The target was an alanyl-transfer RNA synthetases family profile domain-containing protein from the Microgenomates group, possibly a single domain of it.

Target sequence: MKTKQIYYTEPYRKTLTCNVIDVKMGDNLTDVVLDQTIFYPEGGGQPSDKGLLGEAKVVYVRLIDGEIVHQIKGRIEKDQKVQANINWDRRYKYMKRHTAGHVLHDVLMTMTNKIIPIRGGHGNKAFLEYQGVVNSDIKSELEAEINRVIQQDLSVITSETTQEELIRDCKFVLLNLPKSKKLRMIKIGEFPPMPDGGIHVKSTKEIGQIWISSISAQENKTTIRYGVTSNPEK

Starting nanobody (VHH), numbered sequentially rather than by an antibody scheme: EVQLVESGGGLVQAGGSLRLSCAASGSISKFLIMRWYRQAPGKQRELVASIYSNGNTYYVDSVKGRFTISRDNAENTLYLQMNSLKPEDTAVYYCWDLPRGSGGKEYWGQGTQVTVSS

The predicted pose of the binder on its target:
């Protein structure tokens, strides 16, 4: 019936045996629904997974009307049992970037109270957007503090919660909360929890190193662009 | 360039109180983040408390409710009020500063000794 979202309970799982529940052929791509999946659908600013379902190539994954749809190139049949394989290098890269964005957010919130998060992108061109002004003169200090927090190797906890519990535990006002009965949240160390439906690394040290390329403010809106670099040096 | 000078350390009996001060001099500090760290004999330096420019504070669990970090902006002085002191609070206490616009450069004081006798 409803696809089990194994990527939430086992985010480091790279392979999974799945049953094909539904297949809808299109002109160039075929839409596939599974009984369970490790493929993260695009959401929360995090790009979808890619990989394989058997020999078929998964090129995109979407959430459509509550259903997780795997868009594939290749042949797959309803009721077939298939081995799912995600492109792990891609998944892990985006997990790092997504968690890095939340560390950036958490640290930034210790430096200002006057901004409200709007959205973020955690793909190849990562960014956070805020209502309010952040002066660019803190760029180097913000970067230094984020990397200090990363090296503390804080736990990254994700779970389900309710809107009521999240508001109770959060120390600041959140806008645009989903009205669903269940929400996903992220909590990094002792920082307040945040609503988030993405896939994250389990500890901040896995991120490596963050760098902030720019802080730009225009018409009471701030965009912070950032990147993540593995720690290959020494 | 910023120089940090701690004062107010000393010997105190368990249950007692001390107030540490850290005077910042040199370039006028553009307050962003200031902290107290401590290092007990044979241990690594550890964070004790932080104060941020937006007024937020953070405390390590072992000192919550007993220690209070504060800052006097006019005098550019950081404080640590330490109440209900315990022998395990014995350490050298260090002031730390990461000024706004410093290029990410942090500054350390030389430390002040706090000794809590049982």
């Amino acid at each position: 019936m409803k696809t089990k979202q194994i990527y939430y309970t086992e985010p480091y799982r790279k392979t999974l045996t799945c049953n094909v529940i539904d297949v809808k052929m299109g002109d160039n791509l075929t839409d596939v629904v599974l009984d369970q999946t490790i493929f993260y659908p695009e959401g929360g600013g995090q790009p979808s997974d890619k990989g394989l379902l058997g020999e078929a190539k998964v090129v995109y994954v979407r959430l459509i009307d509550g259903e997780i749809v795997h868009q594939i190139k290749g042949r797959i049949e309803k009721d077939q049992k298939v081995q799912a394989n995600i492109n792990w290098d891609r998944r892990y890269k985006y997990m790092k970037r997504h968690t890095a964005g939340h560390v950036l957010h958490d640290v930034l919130m210790t430096m200002t109270n006057k901004i409200i998060p709007i959205r973020g992108g955690h793909g190849n061109k990562a960014f956070l957007e805020y209502q309010g002004v952040v002066n660019s003169d803190i760029k180097s200090e913000l970067e230094a503090e984020i990397n200090r927090v990363i090296q503390q190797d804080l736990s990254v906890i994700t779970s389900e919660t309710t809107q009521e519990e999240l508001i109770r535990d959060c120390k600041f006002v959140l806008l645009n909360l989903p009205k669903s009965k269940k929400l996903r949240m992220i909590k990094i160390g002792e920082f307040p929890p945040m609503p988030d439906g993405g896939i994250h690394v389990k500890s901040t040290k896995e991120i490596g190193q963050i760098w902030i390329s720019s802080i730009s403010a225009q018409e009471n809106k701030t965009t912070i662009r950032y990147g993540v670099t593995s720690n290959p040096e020494k | 360039e910023v120089q940090l000078v701690e004062s107010g350390g000393g010997l105190v009996q368990a249950g007692g109180s001390l107030r540490l001060s850290c005077a910042a001099s040199g370039s006028i500090s553009k307050f962003l983040i200031m902290r107290w760290y401590r290092q007990a004999p044979g241990k690594q330096r550890e964070l004790v408390a932080s104060i941020y420019s937006n007024g937020n504070t953070y405390y390590v669990d072992s000192v919550k409710g007993r220690f209070t970090i504060s800052r006097d902006n006019a005098e550019n002085t950081l404080y640590l009020q330490m109440n209900s002191l315990k022998p395990e609070d014995t350490a050298v206490y260090y002031c730390w500063d990461l000024p706004r616009g410093s290029g990410g450069k942090e500054y350390w004081g030389q430390g002040t000794q706090v000794t809590v006798s049982s």

Every structure and outcome below was computed, and none was measured in a laboratory.

## Candidate 1: I33Y and R100N

In the binder's CDR1, I33 lay against the target's M111 and E145. In CDR3, R100 rested on the target's D137 and I138 and formed a salt bridge with D137. The I33Y and R100N variant was predicted to be a far worse binder than the starting design, which remained the current lead.

The variant could not be placed reliably on the target. Tyrosine may have been too bulky, and asparagine lacked the charge for a salt bridge, but this pairing could not separate the two effects.

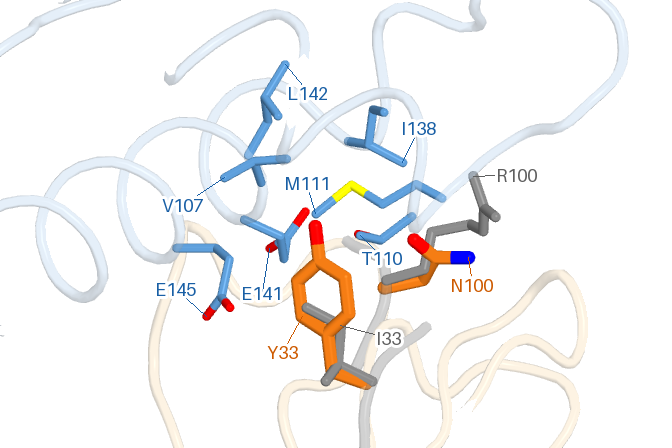
I33Y and R100N laid onto the earlier pose near target M111, I138, E141 and E145, with old side chains gray, new ones orange and target residues blue. The close-ups each come from a single predicted structure, whose polar contacts are dashed; the text counts only contacts that most of the models share.

## Candidate 2: G103L

The binder's G103 belonged to a CDR3 stretch, G101 to G104, whose backbone hydrogen-bonded to the target's E141. G103L was expected to weaken binding greatly and was dropped.

No dependable binding mode emerged. Glycine allows backbone angles that other residues disfavor, so leucine probably disturbed the loop's shape around the glutamate.

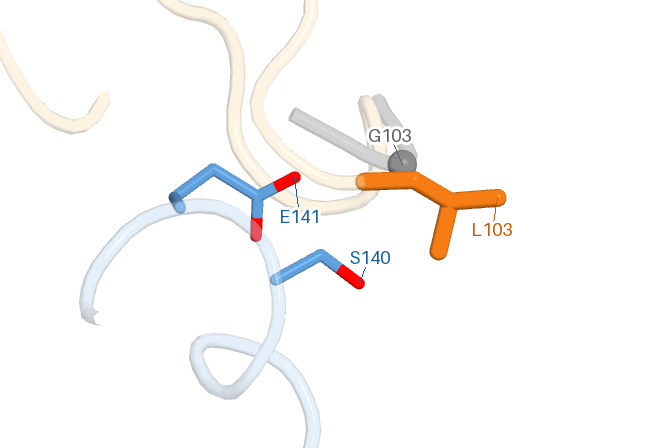
G103L laid onto the earlier pose, beside target S140 and E141.

## Candidate 3: I33R

This edit put a long, positive side chain in place of the binder's I33, which touched the target's M111 and E145. The sequence containing I33R was predicted to bind much more loosely, so the current lead stood.

Its position on the target was uncertain. Arginine could in principle pair with E145, but the binder's R35 already did so, and the target's R148 was nearby. Extra positive charge and lost nonpolar packing may both have hurt.

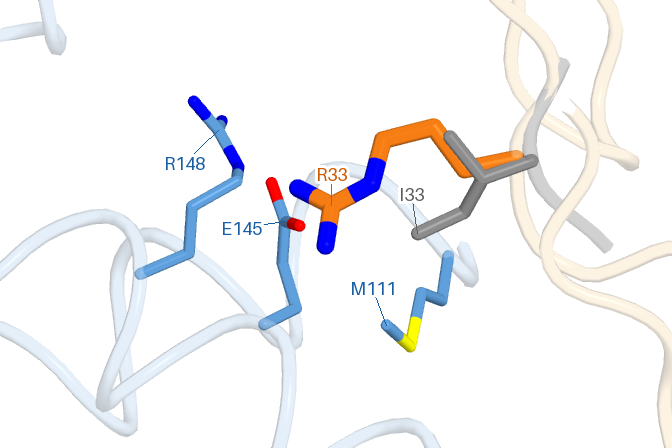
I33R laid onto the earlier pose, with target M111, E145 and R148.

## Candidate 4: N54T and R100E

In the binder's CDR2, N54 hydrogen-bonded to the backbone of the target's M109 and T110 and touched T110 and M111. R100 paired with the target's D137. The N54T and R100E variant was modelled as a far poorer binder than the current lead and was discarded.

No trustworthy complex was obtained. Glutamate beside D137 would turn attraction into repulsion, a plausible cause, although the threonine's share was unknown.

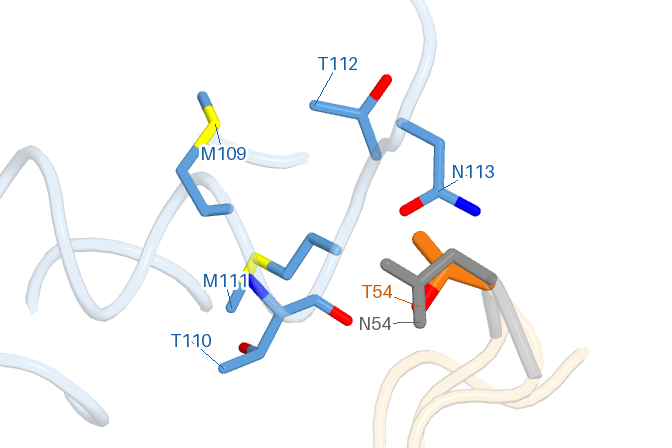
N54T laid onto the earlier pose, near target M109, T110 and M111.

## Candidate 5: L32F and N54G

In CDR1, the binder's L32 sat against the target's M111, I138 and E141, while N54 made its hydrogen bonds to the target backbone at M109 and T110. Together, L32F and N54G were expected to improve binding, and this candidate became the current lead.

F32 kept the leucine's contacts and also reached the target's L142. G54 only grazed the target's M111, T112 and K114, but its neighbors gained contacts: the binder's Y52 and N56 both met M111, and N56 hydrogen-bonded to the target's T110 backbone. The larger ring may have covered the nonpolar patch better, and glycine may have let CDR2 resettle. Neither edit could be credited alone.

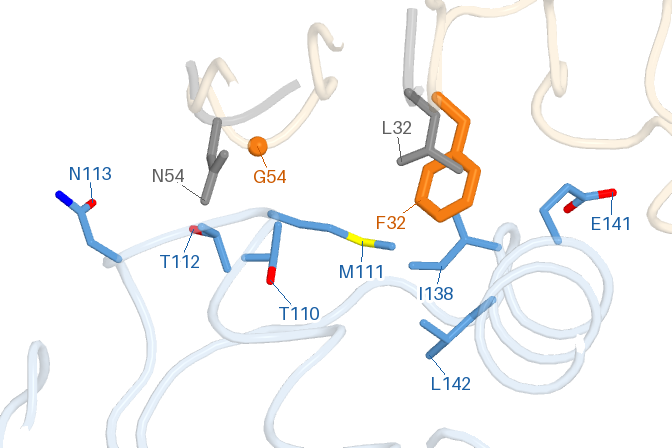
L32F and N54G, with target T110, M111, T112, I138, E141 and L142.

## Candidate 6: F32L and I33A

The binder's F32 now covered the target's M111, I138, E141 and L142, and I33 touched only E145. The sequence containing F32L and I33A was computed to bind far more loosely than the current lead, and both edits were rejected.

The prediction settled on no clear arrangement. Shrinking two adjacent nonpolar residues probably left CDR1 poorly fitted. Leucine had been tolerated in the starting design, which cast some suspicion on the alanine without isolating it.

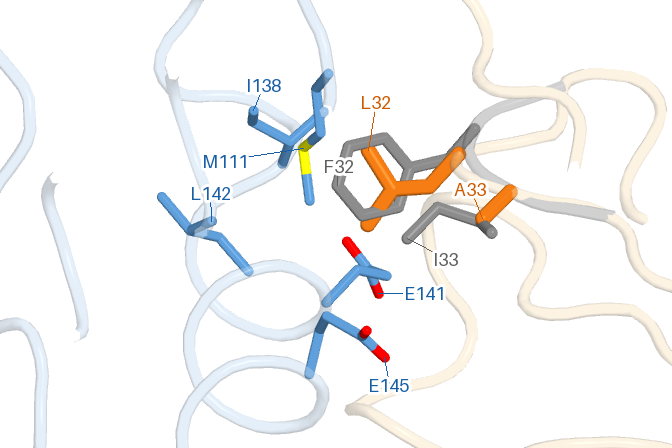
F32L and I33A laid onto the earlier pose, with target M111, I138, L142 and E145.

## Candidate 7: R100N

This time R100N came alone, replacing the binder arginine that lay along the target's D137 and I138 and paired with D137. The variant was predicted to be a much worse binder than the current lead and was not kept.

N100 still touched D137 and hydrogen-bonded to it, but the salt bridge and the I138 contact were gone. A short, neutral amide apparently could not stand in for arginine's charge and reach.

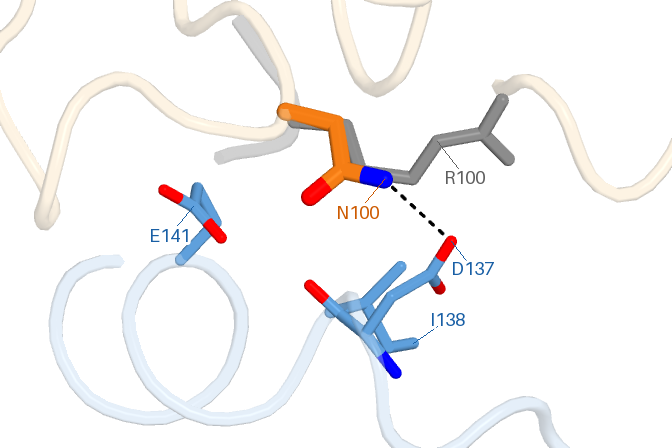
R100N, with target D137, I138 and E141.

## Candidate 8: R100N and G104H

The binder's R100 held the salt bridge to the target's D137, and the backbone of G104 hydrogen-bonded to the target's E141. R100N with G104H was expected to weaken binding sharply, leaving the current lead in place.

No reliable contacts could be assigned. R100N alone had already caused a large predicted loss, so the result showed only that histidine did not rescue it.

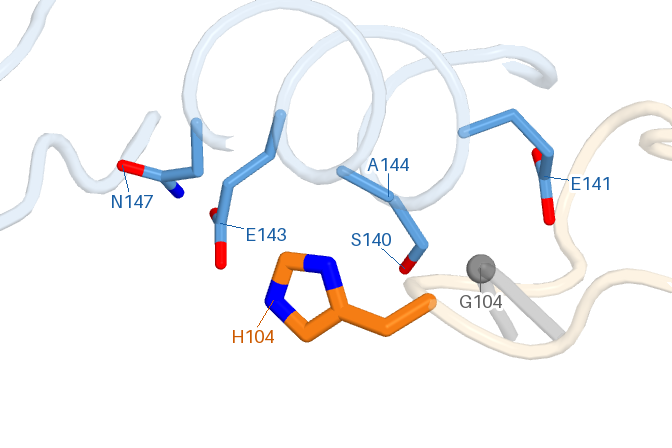
G104H laid onto the earlier pose, near target S140, E141 and A144.

## Candidate 9: R100Y

An aromatic side chain replaced the binder's R100 at its contact with the target's D137 and I138. The sequence containing R100Y was modelled as binding far less tightly and was set aside.

It had no well-defined place on the target. Tyrosine offers bulk and a hydroxyl but, like asparagine, no positive charge, which suggested that the pairing with D137 mattered.

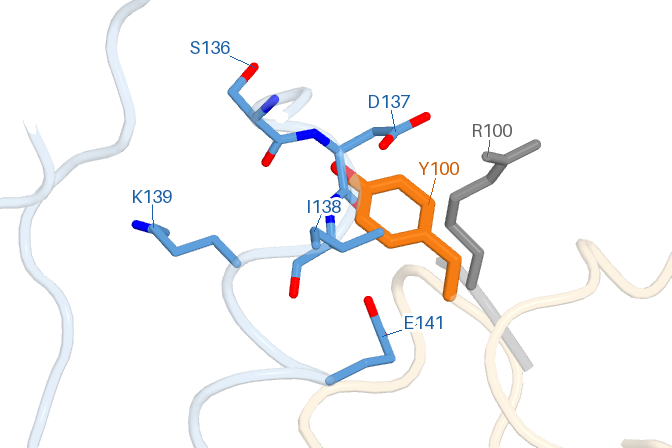
R100Y laid onto the earlier pose, with target D137, I138 and E141.

## Candidate 10: F32D and G101V

The binder's F32 lay on the largely nonpolar patch around the target's M111, I138 and L142, and the G101 backbone bonded to the target's E141. The F32D and G101V variant was a far worse predicted binder than the current lead, so neither edit was retained.

The complex could not be modelled with confidence. Aspartate would put a negative charge against nonpolar residues and beside E141, while branched valine could strain the loop. Either might have been enough.

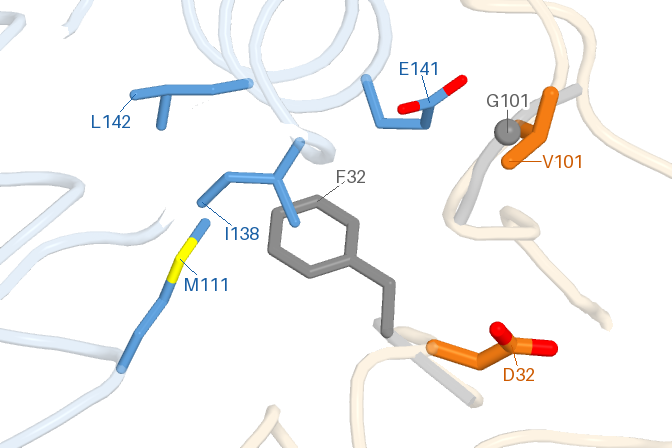
F32D and G101V laid onto the earlier pose, with target M111, I138, E141 and L142.

## Candidate 11: G54N and P99G

The binder's G54 only brushed the target's M111, T112 and K114, and P99 in CDR3 had little contact beyond a light touch on E141. G54N with P99G was expected to weaken binding greatly and went no further.

The binding mode was unresolved, and such slight contacts did not explain the loss. Proline may have braced CDR3, or the restored asparagine may have undone the CDR2 rearrangement.

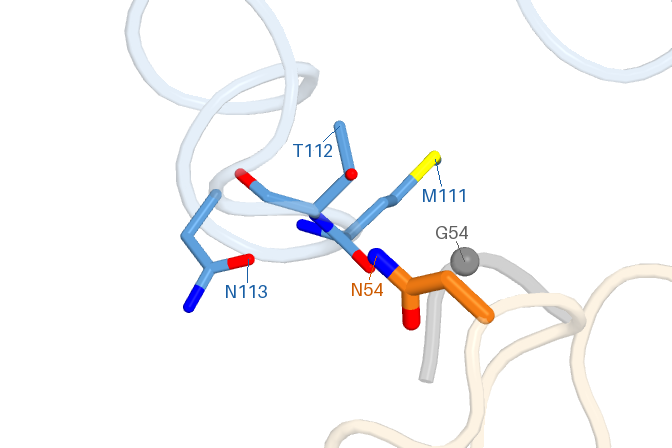
G54N laid onto the earlier pose, beside target M111, T112 and N113.

## Candidate 12: R35L

The binder's R35 formed a salt bridge with the target's E145, though it also sat close to the like-charged R148 of the target. The sequence containing R35L was predicted to bind much more loosely, and R35 stayed.

No convincing complex resulted. Leucine would remove both the attraction and the repulsion, so the salt bridge was probably worth more than the nearby positive charge cost.

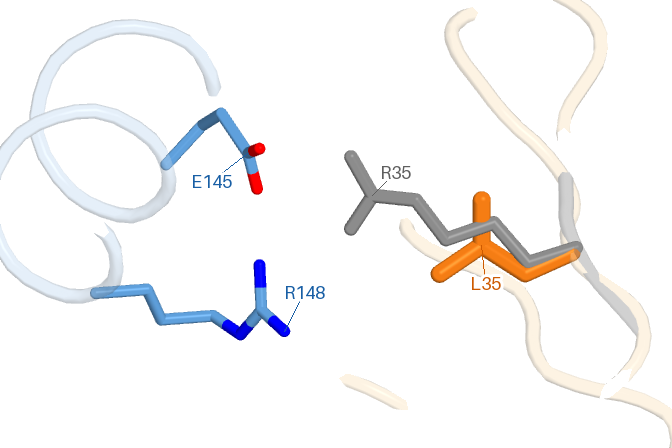
R35L laid onto the earlier pose, with target E145 and R148.

## Candidate 13: Y52L and L98F

In CDR2, the binder's Y52 rested on the target's T110 and M111, and in CDR3, L98 rested on E141. The Y52L and L98F variant was computed to be a far weaker binder than the current lead and was abandoned.

Its placement was unreliable. Leucine may have covered less surface than the tyrosine ring, or phenylalanine may have crowded E141, but the pair left this open.

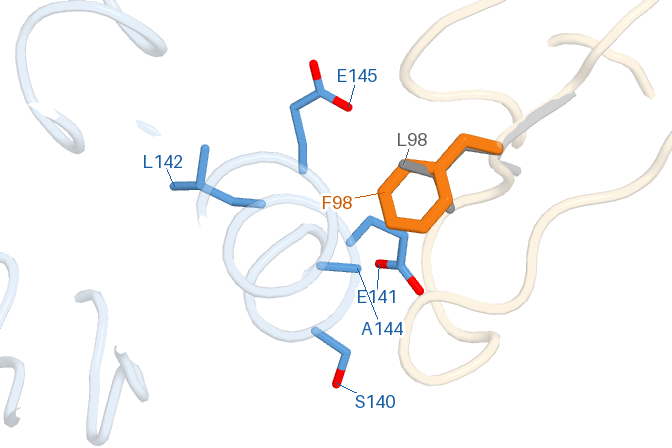
L98F laid onto the earlier pose, near target E141, A144 and E145.

## Candidate 14: G104Y

This edit added a large ring at the binder's G104, whose backbone hydrogen-bonded to the target's E141. G104Y was expected to reduce binding severely, and the current lead was unchanged.

No credible arrangement was found. As at position 103, a bulky side chain probably did not fit the shape that CDR3 took around the glutamate.

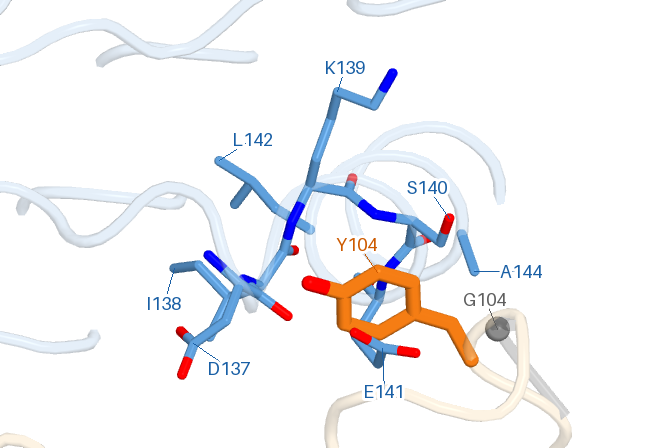
G104Y laid onto the earlier pose, with target S140, E141 and A144.

## Candidate 15: G54L

The binder's G54, with no side chain, made only faint contact with the target's M111, T112 and K114. The sequence containing G54L was predicted to bind more tightly and became the current lead.

L54 settled against M111, and its backbone hydrogen-bonded to T112. Leucine suits the nonpolar side chain of methionine and likely filled space that glycine had left empty. Because the edit came alone, the gain could be assigned to it.

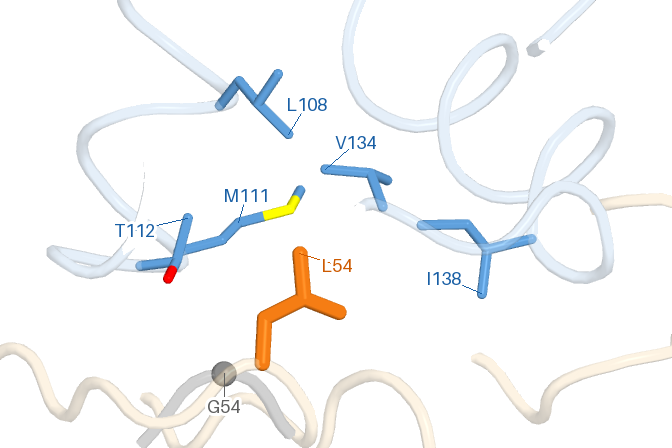
G54L, with target L108, M111, T112 and I138.

## Candidate 16: Y52L and R100M

The binder's Y52 touched the target's T110 and M111, and R100 met D137 and I138. The Y52L and R100M variant was predicted to be a much poorer binder than the current lead and was rejected.

Its contacts could not be established. Methionine kept much of arginine's length but none of its charge, in line with the earlier losses at position 100. Y52L again came with another edit, so its own effect stayed unknown.

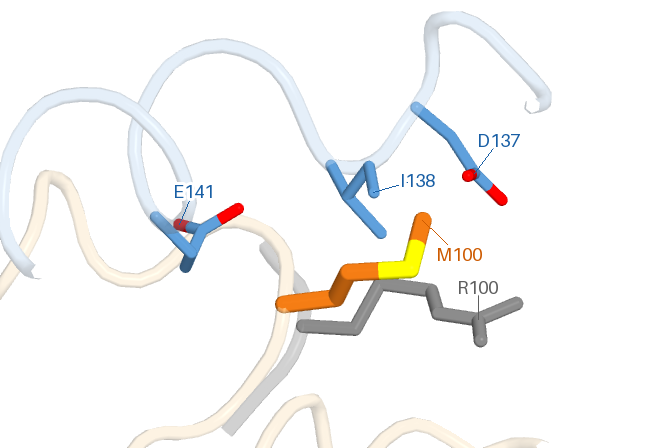
R100M laid onto the earlier pose, with target D137, I138 and E141.

## Candidate 17: G101S

A small polar side chain was added at the binder's G101, another backbone partner of the target's E141. G101S was expected to weaken binding greatly and was not carried forward.

The variant could not be positioned with any certainty. That even serine fared so poorly suggested a need for glycine's backbone freedom or its lack of bulk.

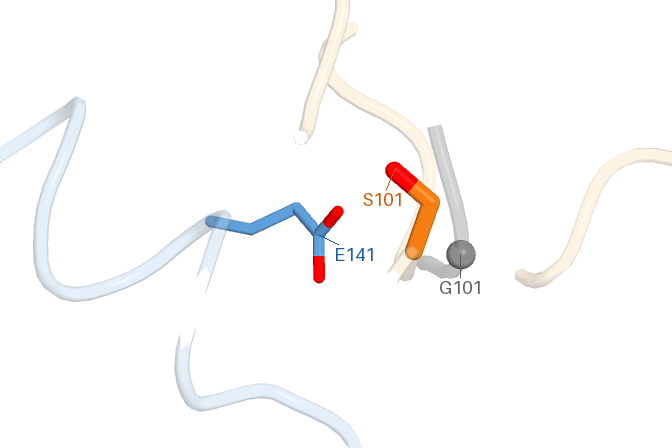
G101S laid onto the earlier pose, beside target E141.

## The best design and what the target favored

Candidate 15 was the best design overall, differing from the start by L32F and N54L. It was predicted to bind far better than the starting nanobody, and its interface was modelled with confidence.

Final sequence: EVQLVESGGGLVQAGGSLRLSCAASGSISKFFIMRWYRQAPGKQRELVASIYSLGNTYYVDSVKGRFTISRDNAENTLYLQMNSLKPEDTAVYYCWDLPRGSGGKEYWGQGTQVTVSS

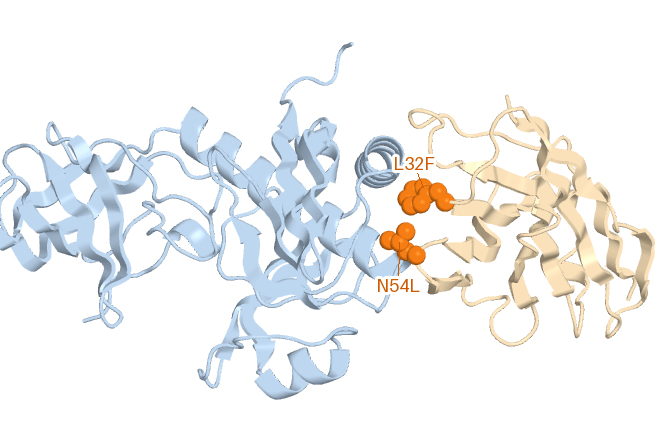
The whole final complex, with the target pale blue, the binder pale orange and the side chains that differ from the start as orange spheres.

The predictions favored nonpolar cover for the target's M111, I138 and L142, supplied by the binder's F32 and L54, though only the leucine's benefit was isolated. The binder's Y52 and N56 extended that cover over the target's T110 and M111, with N56 also hydrogen-bonding to their backbone. Isoleucine remained the choice at binder position 33, against the target's E145.

They also favored two binder arginines, R35 for the target's E145 and R100 for its D137. The target's E141 was best served by the backbone of the binder's G101 to G104, with a further hydrogen bond from the S102 side chain and L98 alongside.

The edits to avoid, by these predictions, were removing either arginine's charge, placing arginine at binder position 33, and adding side chains to the glycines at 101, 103 and 104. Glycine's value depended on its setting: the CDR3 glycines around E141 were best left alone, whereas position 54, which scarcely met the target as glycine, had room for a nonpolar side chain.